# Fitting a minibinder to a DUF86 protein

How does a small protein hold a surface that is greasy in the middle and polar around the edges? It has to cover the exposed hydrocarbon while offering partners to any charged groups it takes out of water. That is the problem posed by this site on a DUF86 domain-containing protein from a Chloroflexota bacterium. All structures and binding effects here come from computation rather than measurement.

The target: MRPRANKYLRDILDATLLISQFADGKSFAEYESDVLLRSAVERQLTILCEAMAQLSVHDQSLAARITDYDAVIGMRIVLVHRYADLDDRRVWSTITLSLPTLIREVTELLEQG

The starting binder, 63 residues long: SLPNFGLTREQRRIARRMYRAIWRGDPARFFRIMNSPEFESFGDARPRILVFVDYLLERREQQ

Predicted structure:
């Protein structure tokens, strides 16, 4: 039983599902040109990345079971500290290439705890 | 910082390199270090190293 880790895992899952909903049916060109969409995604990415970082501090071995945790935590650092240097294509690649795996892995971890 | 986050000297050294990359506005260098064999070699300590980088940046920004 791991109630604090499960709280972080649920925060990750909820934010990831919202990002998936916002991006559904969109191309990168649509994302790049839509300030409202980018802002909504970035907000949920911030929540997702902070929950991931907290999970990592709380339980390193559990966080290591998430395939792309380094990329997610690293993106948080840029999001929080160097927002003007945020690369929209890197954000979009994270959304489209990593989120389905993240949803599956976090769901499995929640079922196991 | 004053706390070393349970990191070794070498882990703190690479964290400071990553911190400087961000502080100096070079996120590409930050990601290159994160993807390096040296960083990969720290295995399960990697998330704590990154949390320490974030801590260093927060302290810098509050000075």
């Amino acid at each position: 039983m791991r109630p604090r880790a499960n709280k972080y895992l649920r925060d990750i899952l909820d934010a990831t599902l919202l990002i998936s909903q916002f991006a559904d049916g969109k191309s990168f060109a649509e994302y790049e040109s839509d300030v409202l969409l980018r802002s909504a995604v970035e907000r949920q990415l911030t929540i997702l990345c902070e929950a991931m970082a907290q999970l990592s501090v709380h339980d390193q071995s559990l966080a290591a079971r998430i395939t792309d945790y380094d990329a997610v935590i690293g993106m948080r650092i840029v999001l929080v500290h160097r927002y003007a240097d945020l690369d929209d294509r890197r954000v979009w690649s994270t959304i489209t290439l990593s989120l389905p795996t993240l949803i599956r892995e976090v769901t499995e971890l929640l079922e196991q705890g | 910082s004053l706390p070393n986050f349970g990191l070794t000297r070498e882990q703190r050294r690479i964290a400071r390199r990553m911190y400087r990359a961000i502080w100096r506005g070079d996120p590409a260098r930050f990601f290159r270090i994160m993807n390096s064999p040296e960083f990969e070699s720290f295995g399960d300590a990697r998330p704590r190293i990154l949390v320490f980088v974030d801590y260093l940046l927060e302290r810098r920004e509050q000075q």

Binder helices 2 and 4 cover the target's Gly74, Ile77 and Val78, while helix 4 also reaches its Asp70, Arg76 and His81. Every mutation is in the binder, and each design is compared with the reference, the best design so far.

## The hydrophobic middle and the acidic edge

Do lysine in place of Ile22 and asparagine in place of Asp44 make a weaker binder? Yes, a far weaker one is predicted. Ile22 lies against the target's Ile77 and Arg82, and Asp44 against its Ala64, but the mutant has no reliable placement. A positive charge beside hydrocarbon and arginine is a plausible culprit, though the mutations are not separated.

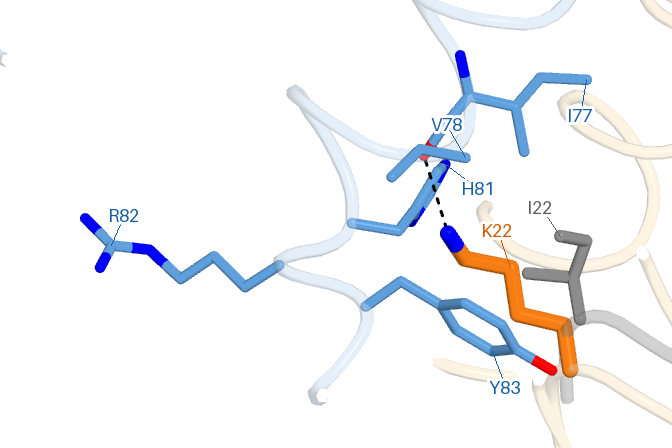
Lysine in place of Ile22 near the target's Ile77 and Arg82, with the old side chain gray, the new one orange and target residues blue. Only one of the repeated predictions is pictured each time, with dashes for its possible hydrogen bonds; a bond that most other predictions lack is treated as absent in the text.

Would leucine in place of Phe30 and glutamine in place of Pro47 be worth keeping? No, predicted binding declines steeply. Phe30 covers the target's Gly74 and Ile77, and Pro47 meets its Tyr69. The new arrangement is uncertain, but glycine leaves room that a broad ring may fill better than leucine.

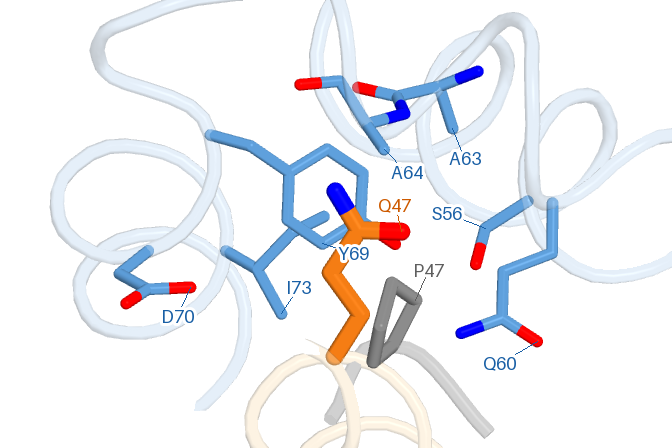
Glutamine in place of Pro47, near the target's Gln60, Tyr69 and Asp70.

Is binding gained or reduced with lysine in place of Arg46? Neither; the prediction is about unchanged. Both form a salt bridge with the target's Asp70, so either positive group seems to serve. The binder's Glu40 also comes near that like-charged aspartate. The reference keeps arginine.

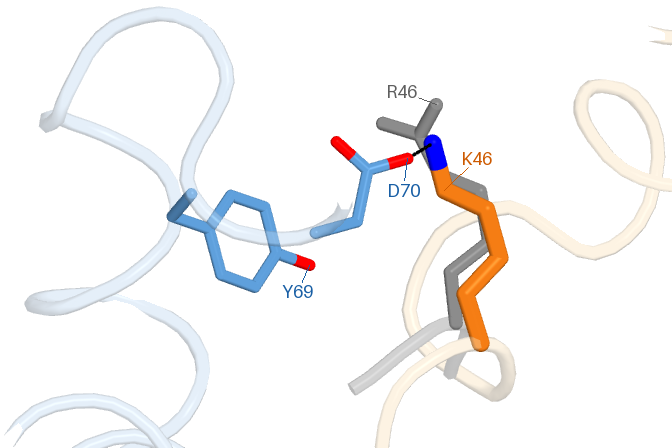
Lysine in place of Arg46, beside the target's Tyr69 and Asp70.

Suppose we say that asparagine in place of Met34 and phenylalanine in place of Arg46 would impair recognition. True? True, in the prediction. Both original residues contact the target's Asp70, and phenylalanine cannot make a salt bridge. That may matter, but this mutant cannot be positioned with confidence.

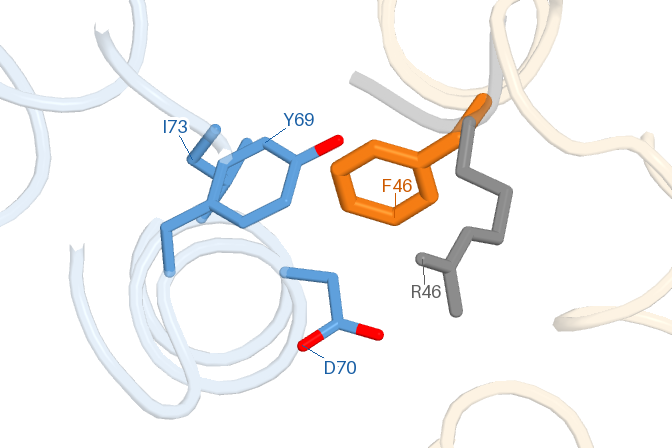
Phenylalanine in place of Arg46, near the target's Tyr69, Asp70 and Ile73.

## Around the target's loop

Does valine in place of Pro27 make the binder bind better? Yes, predicted binding goes up, and this becomes the reference. Proline touches the target's Val78 and Asp85; valine keeps only Val78. Meanwhile the binder's Phe30 reaches Val78, and its Ile22 and Trp23 gain backbone hydrogen bonds to the target's Arg82. A compact, branched side chain may let its neighbours settle more favorably.

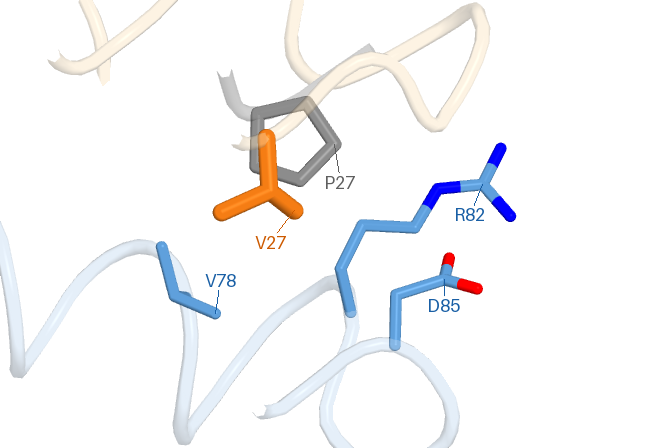
Valine in place of Pro27, with the target's Val78, Arg82 and Asp85.

Are glutamate in place of Gly25 and tryptophan in place of Gly43 expected to increase affinity? No, a large decrease is expected. Glu25 gains a salt bridge with the target's Arg82, but Trp43 only grazes the target's Tyr69, losing glycine's backbone hydrogen bond. The binder's Arg46 lets go of Tyr69 too. These loops may need backbone shapes that come most easily to glycine.

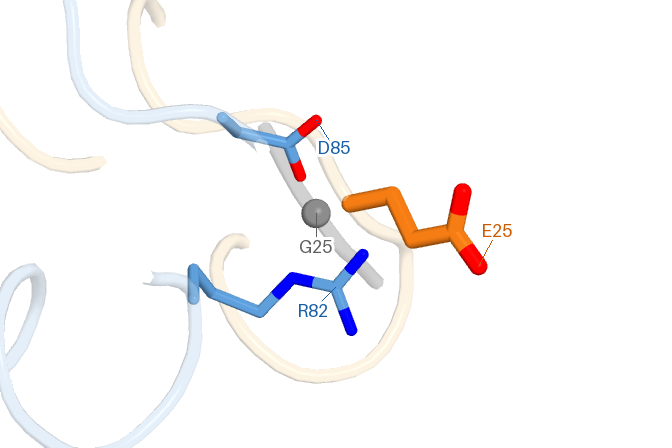
Glutamate in place of Gly25, near the target's Arg82 and Asp85.

Do glutamine in place of Glu58 and arginine in place of Glu61 weaken the binder? Yes, the model predicts they do. Both glutamates contact the target's His81, Glu61 through a hydrogen bond. Gln58 merely brushes it, and Arg61 rests against the target's Tyr83 instead. The backbone bonds to the target's Arg82 also vanish. This edge seems to prefer acidic partners.

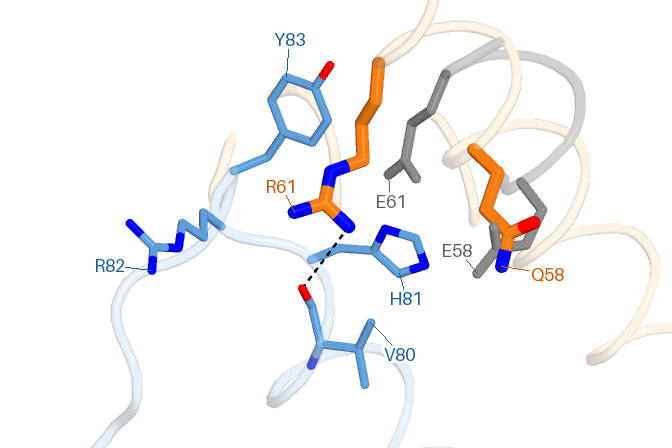
Glutamine in place of Glu58 and arginine in place of Glu61, near the target's His81 and Tyr83.

## Along the binder's helices

If we adopt methionine in place of Phe30 and lysine in place of Leu57, are they worth keeping? No, computed binding falls sharply, and no dependable bound structure emerges. The ring over the target's Gly74, Ile77 and Val78 becomes a flexible chain, and the leucine against its His81 becomes a charge. Either could be costly.

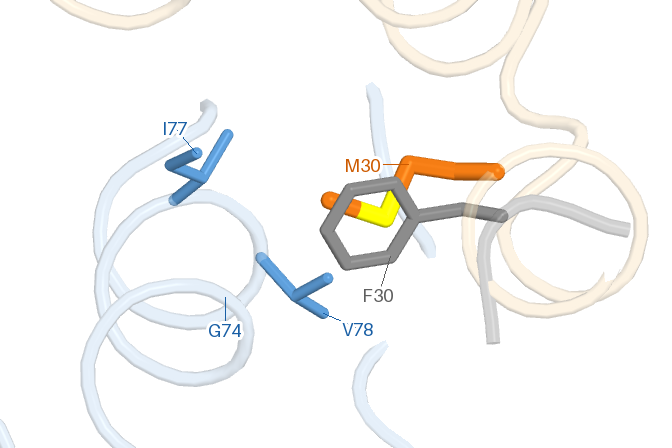
Methionine in place of Phe30, with the target's Gly74, Ile77 and Val78.

Is binding gained or reduced with phenylalanine in place of Leu57 and serine in place of Glu61? Greatly reduced, by prediction. Phe57 still meets the target's His81, but serine, probably too short, loses the hydrogen bond. The binder's Glu58 leaves His81 as well.

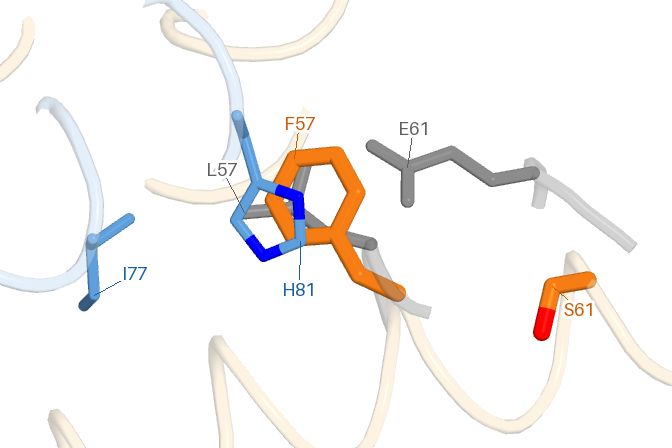
Phenylalanine in place of Leu57 and serine in place of Glu61, near the target's Ile77 and His81.

Is it true that tryptophan in place of Phe30 and asparagine in place of Ala45 impair recognition? It is, as modelled. Trp30 keeps phenylalanine's contacts and adds a hydrogen bond to the target's Gly74 backbone, while position 45 stays peripheral. Yet the binder's Phe31 loses Gly74, and its Arg46 loses the target's Tyr69. The larger ring may displace its neighbours.

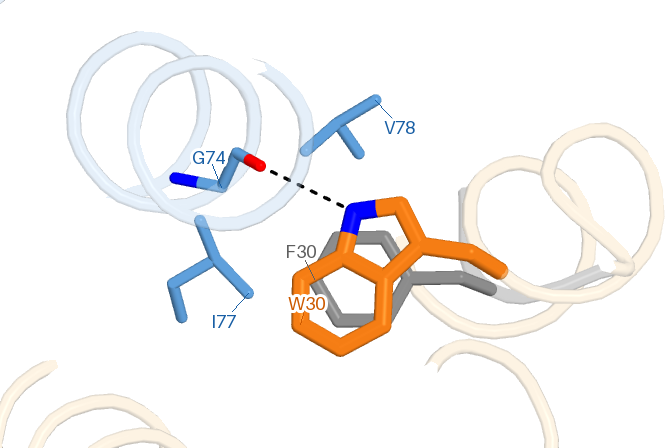
Tryptophan in place of Phe30, over the target's Gly74, Ile77 and Val78.

Do leucine in place of Val27 and isoleucine in place of Leu50 help? No, predicted binding is worse. Both touch more of the target: Leu27 adds Arg82 and Asp85, and Ile50 adds Asp70. But the backbone bonds to Arg82 disappear, along with the binder's Phe30 contact with the target's Val78. Hydrocarbon against charged groups may be a poor exchange.

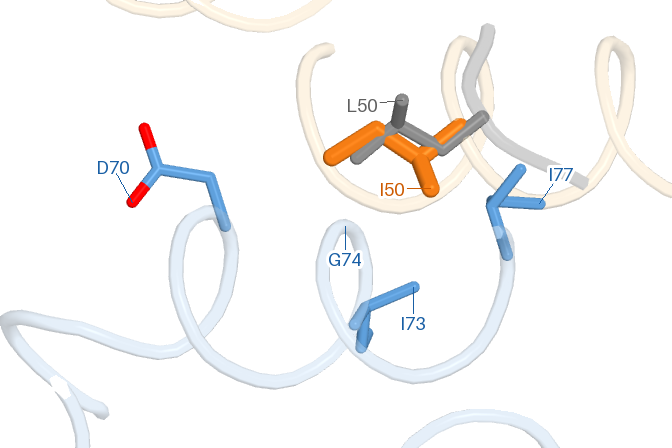
Isoleucine in place of Leu50, with the target's Asp70, Ile73 and Ile77.

Should we expect higher affinity from lysine in place of Met34 and phenylalanine in place of Asp44? No, a decrease is expected. Methionine rests against the target's Asp70, whereas lysine only skims it and forms no salt bridge. Phe44 preserves aspartate's contacts with the target's Gln60 and Ala64, but the backbone bonds to its Arg82 are lost. Nearby opposite charges do not necessarily pair.

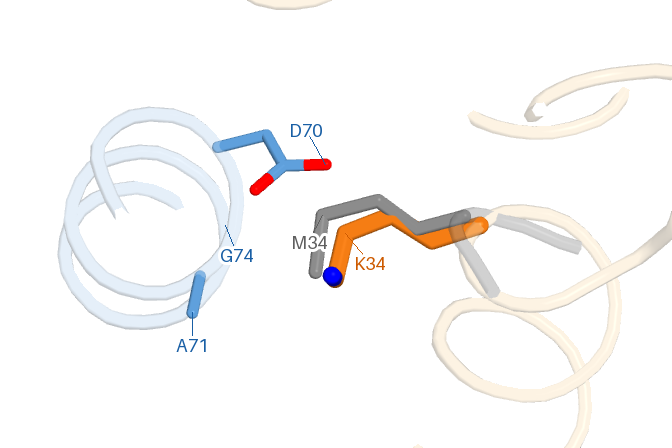
Lysine in place of Met34, near the target's Asp70, Ala71 and Gly74.

## The flanks of the site

Do tyrosine in place of Phe5 and tyrosine in place of Phe31 make a weaker binder? Not weaker; stronger, in the prediction, and both enter the reference. Position 5, previously without a steady partner, reaches the target's Val57. Tyr31 keeps the target's Val78 and Arg90 but leaves Gly74 and Met75. A hydroxyl may suit this partly polar edge, though neither mutation can take the credit alone.

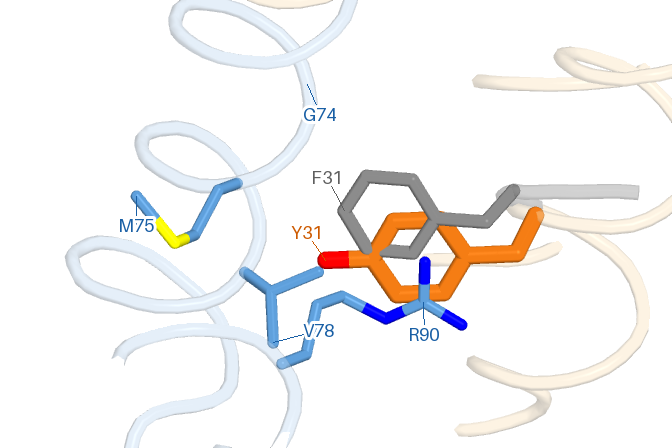
Tyrosine in place of Phe31, with the target's Gly74, Met75, Val78 and Arg90.

Would leucine in place of Tyr31 and tyrosine in place of Glu61 be worth adopting? No, predicted binding drops a long way. Leu31 retains the target's Arg90 but loses Val78, and Tyr61 leans on the target's His81 without glutamate's hydrogen bond. Both losses probably count.

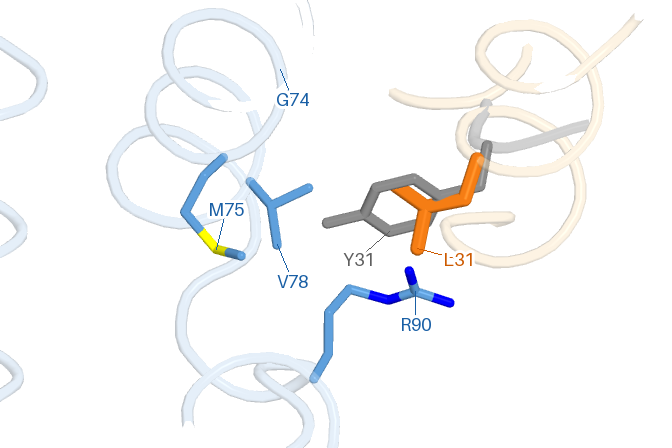
Leucine in place of Tyr31, near the target's Val78 and Arg90.

Do we gain or lose with valine in place of Ile22 and leucine in place of Val51? Neither; computed binding holds about level, and the reference stands. Val22 still meets the target's Ile77. Position 51 shifts from the target's Ala53 to its Val57, which the binder's Tyr5 releases. These look like even hydrophobic trades.

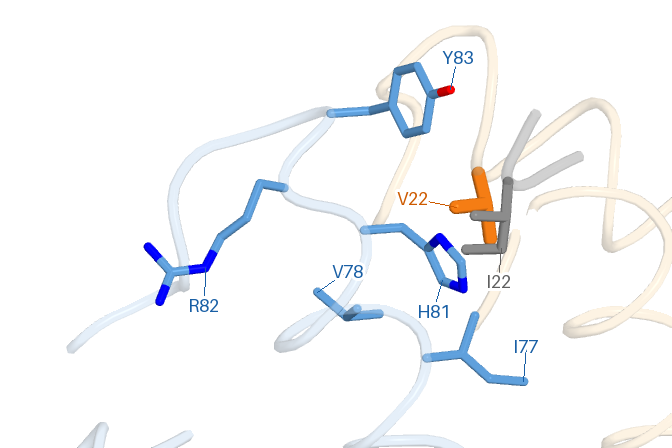
Valine in place of Ile22, near the target's Ile77 and Arg82.

Histidine in place of Val27 and leucine in place of Glu61 would impair recognition: true or false? True, according to the model. His27 keeps the target's Val78 but trades Arg82 and Asp85 for Ala84. Leu61 cannot hydrogen-bond to the target's His81 and scarcely reaches it, which may explain some of the decline.

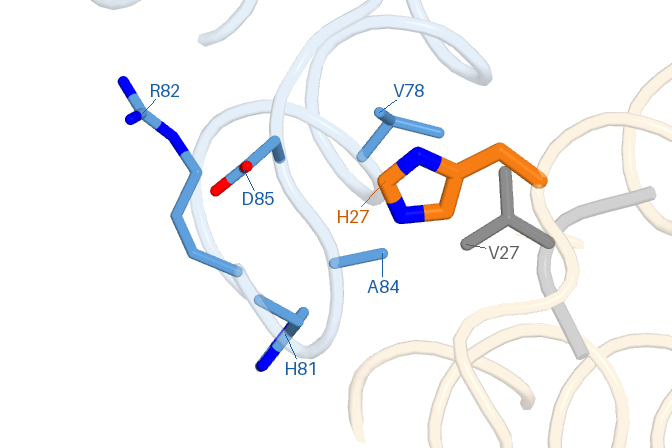
Histidine in place of Val27, with the target's Val78, Ala84 and Asp85.

Do alanine in place of Pro47 and histidine in place of Val51 improve binding? Yes, predicted binding rises greatly, and both are kept. Ala47 retains the target's Tyr69. Valine touches only the target's Ala53, whereas His51 also reaches Val57 and Ile73 and hydrogen-bonds to Ser56. A ring with polar nitrogens seems well matched to this mixed pocket, although alanine may contribute too.

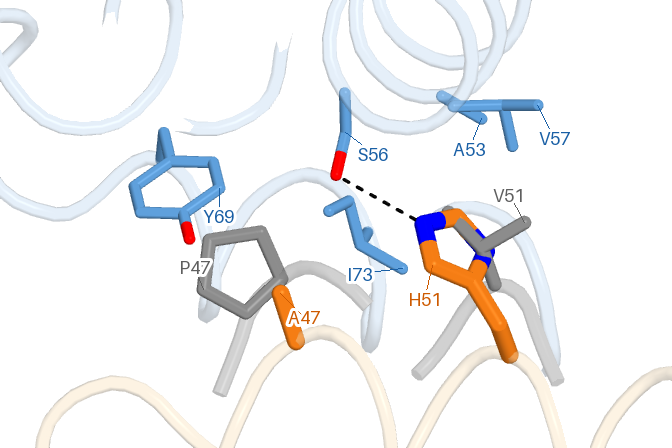
Alanine in place of Pro47 and histidine in place of Val51, with the target's Ala53, Ser56, Val57, Tyr69 and Ile73.

## What the target wants

That design is the best overall, predicted to bind far better than the start, with a confidently modelled interface. It carries Tyr5, Val27, Tyr31, Ala47 and His51, although Tyr5 no longer touches the target's Val57.

Its sequence: SLPNYGLTREQRRIARRMYRAIWRGDVARFYRIMNSPEFESFGDARARILHFVDYLLERREQQ

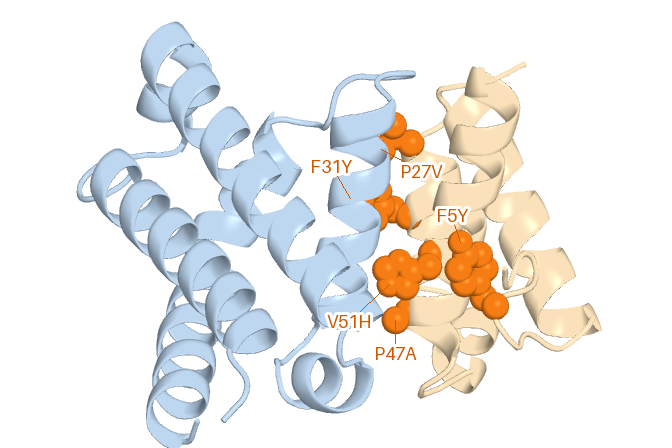
The final complex, with the target pale blue, the binder pale orange and the mutated side chains as orange spheres.

The predictions favor a hydrophobic middle: the binder's Ile22, Val27, Phe30, Leu50 and Val53 over the target's stretch from Ile73 to Val78, with Tyr31 extending toward the target's Arg90. On one flank, they favor a small residue at binder position 47 with histidine at 51, and a positive charge at 46 for the target's Asp70. On the other, they favor the binder's Asp54 paired with the target's Arg76, and its Leu57, Glu58 and Glu61 around the target's His81.

They disfavor designs that put lysine at hydrophobic positions, replace Phe30 or Glu61, or substitute the loop glycines. Those warnings come from paired mutations, so the blame on any single residue remains an inference.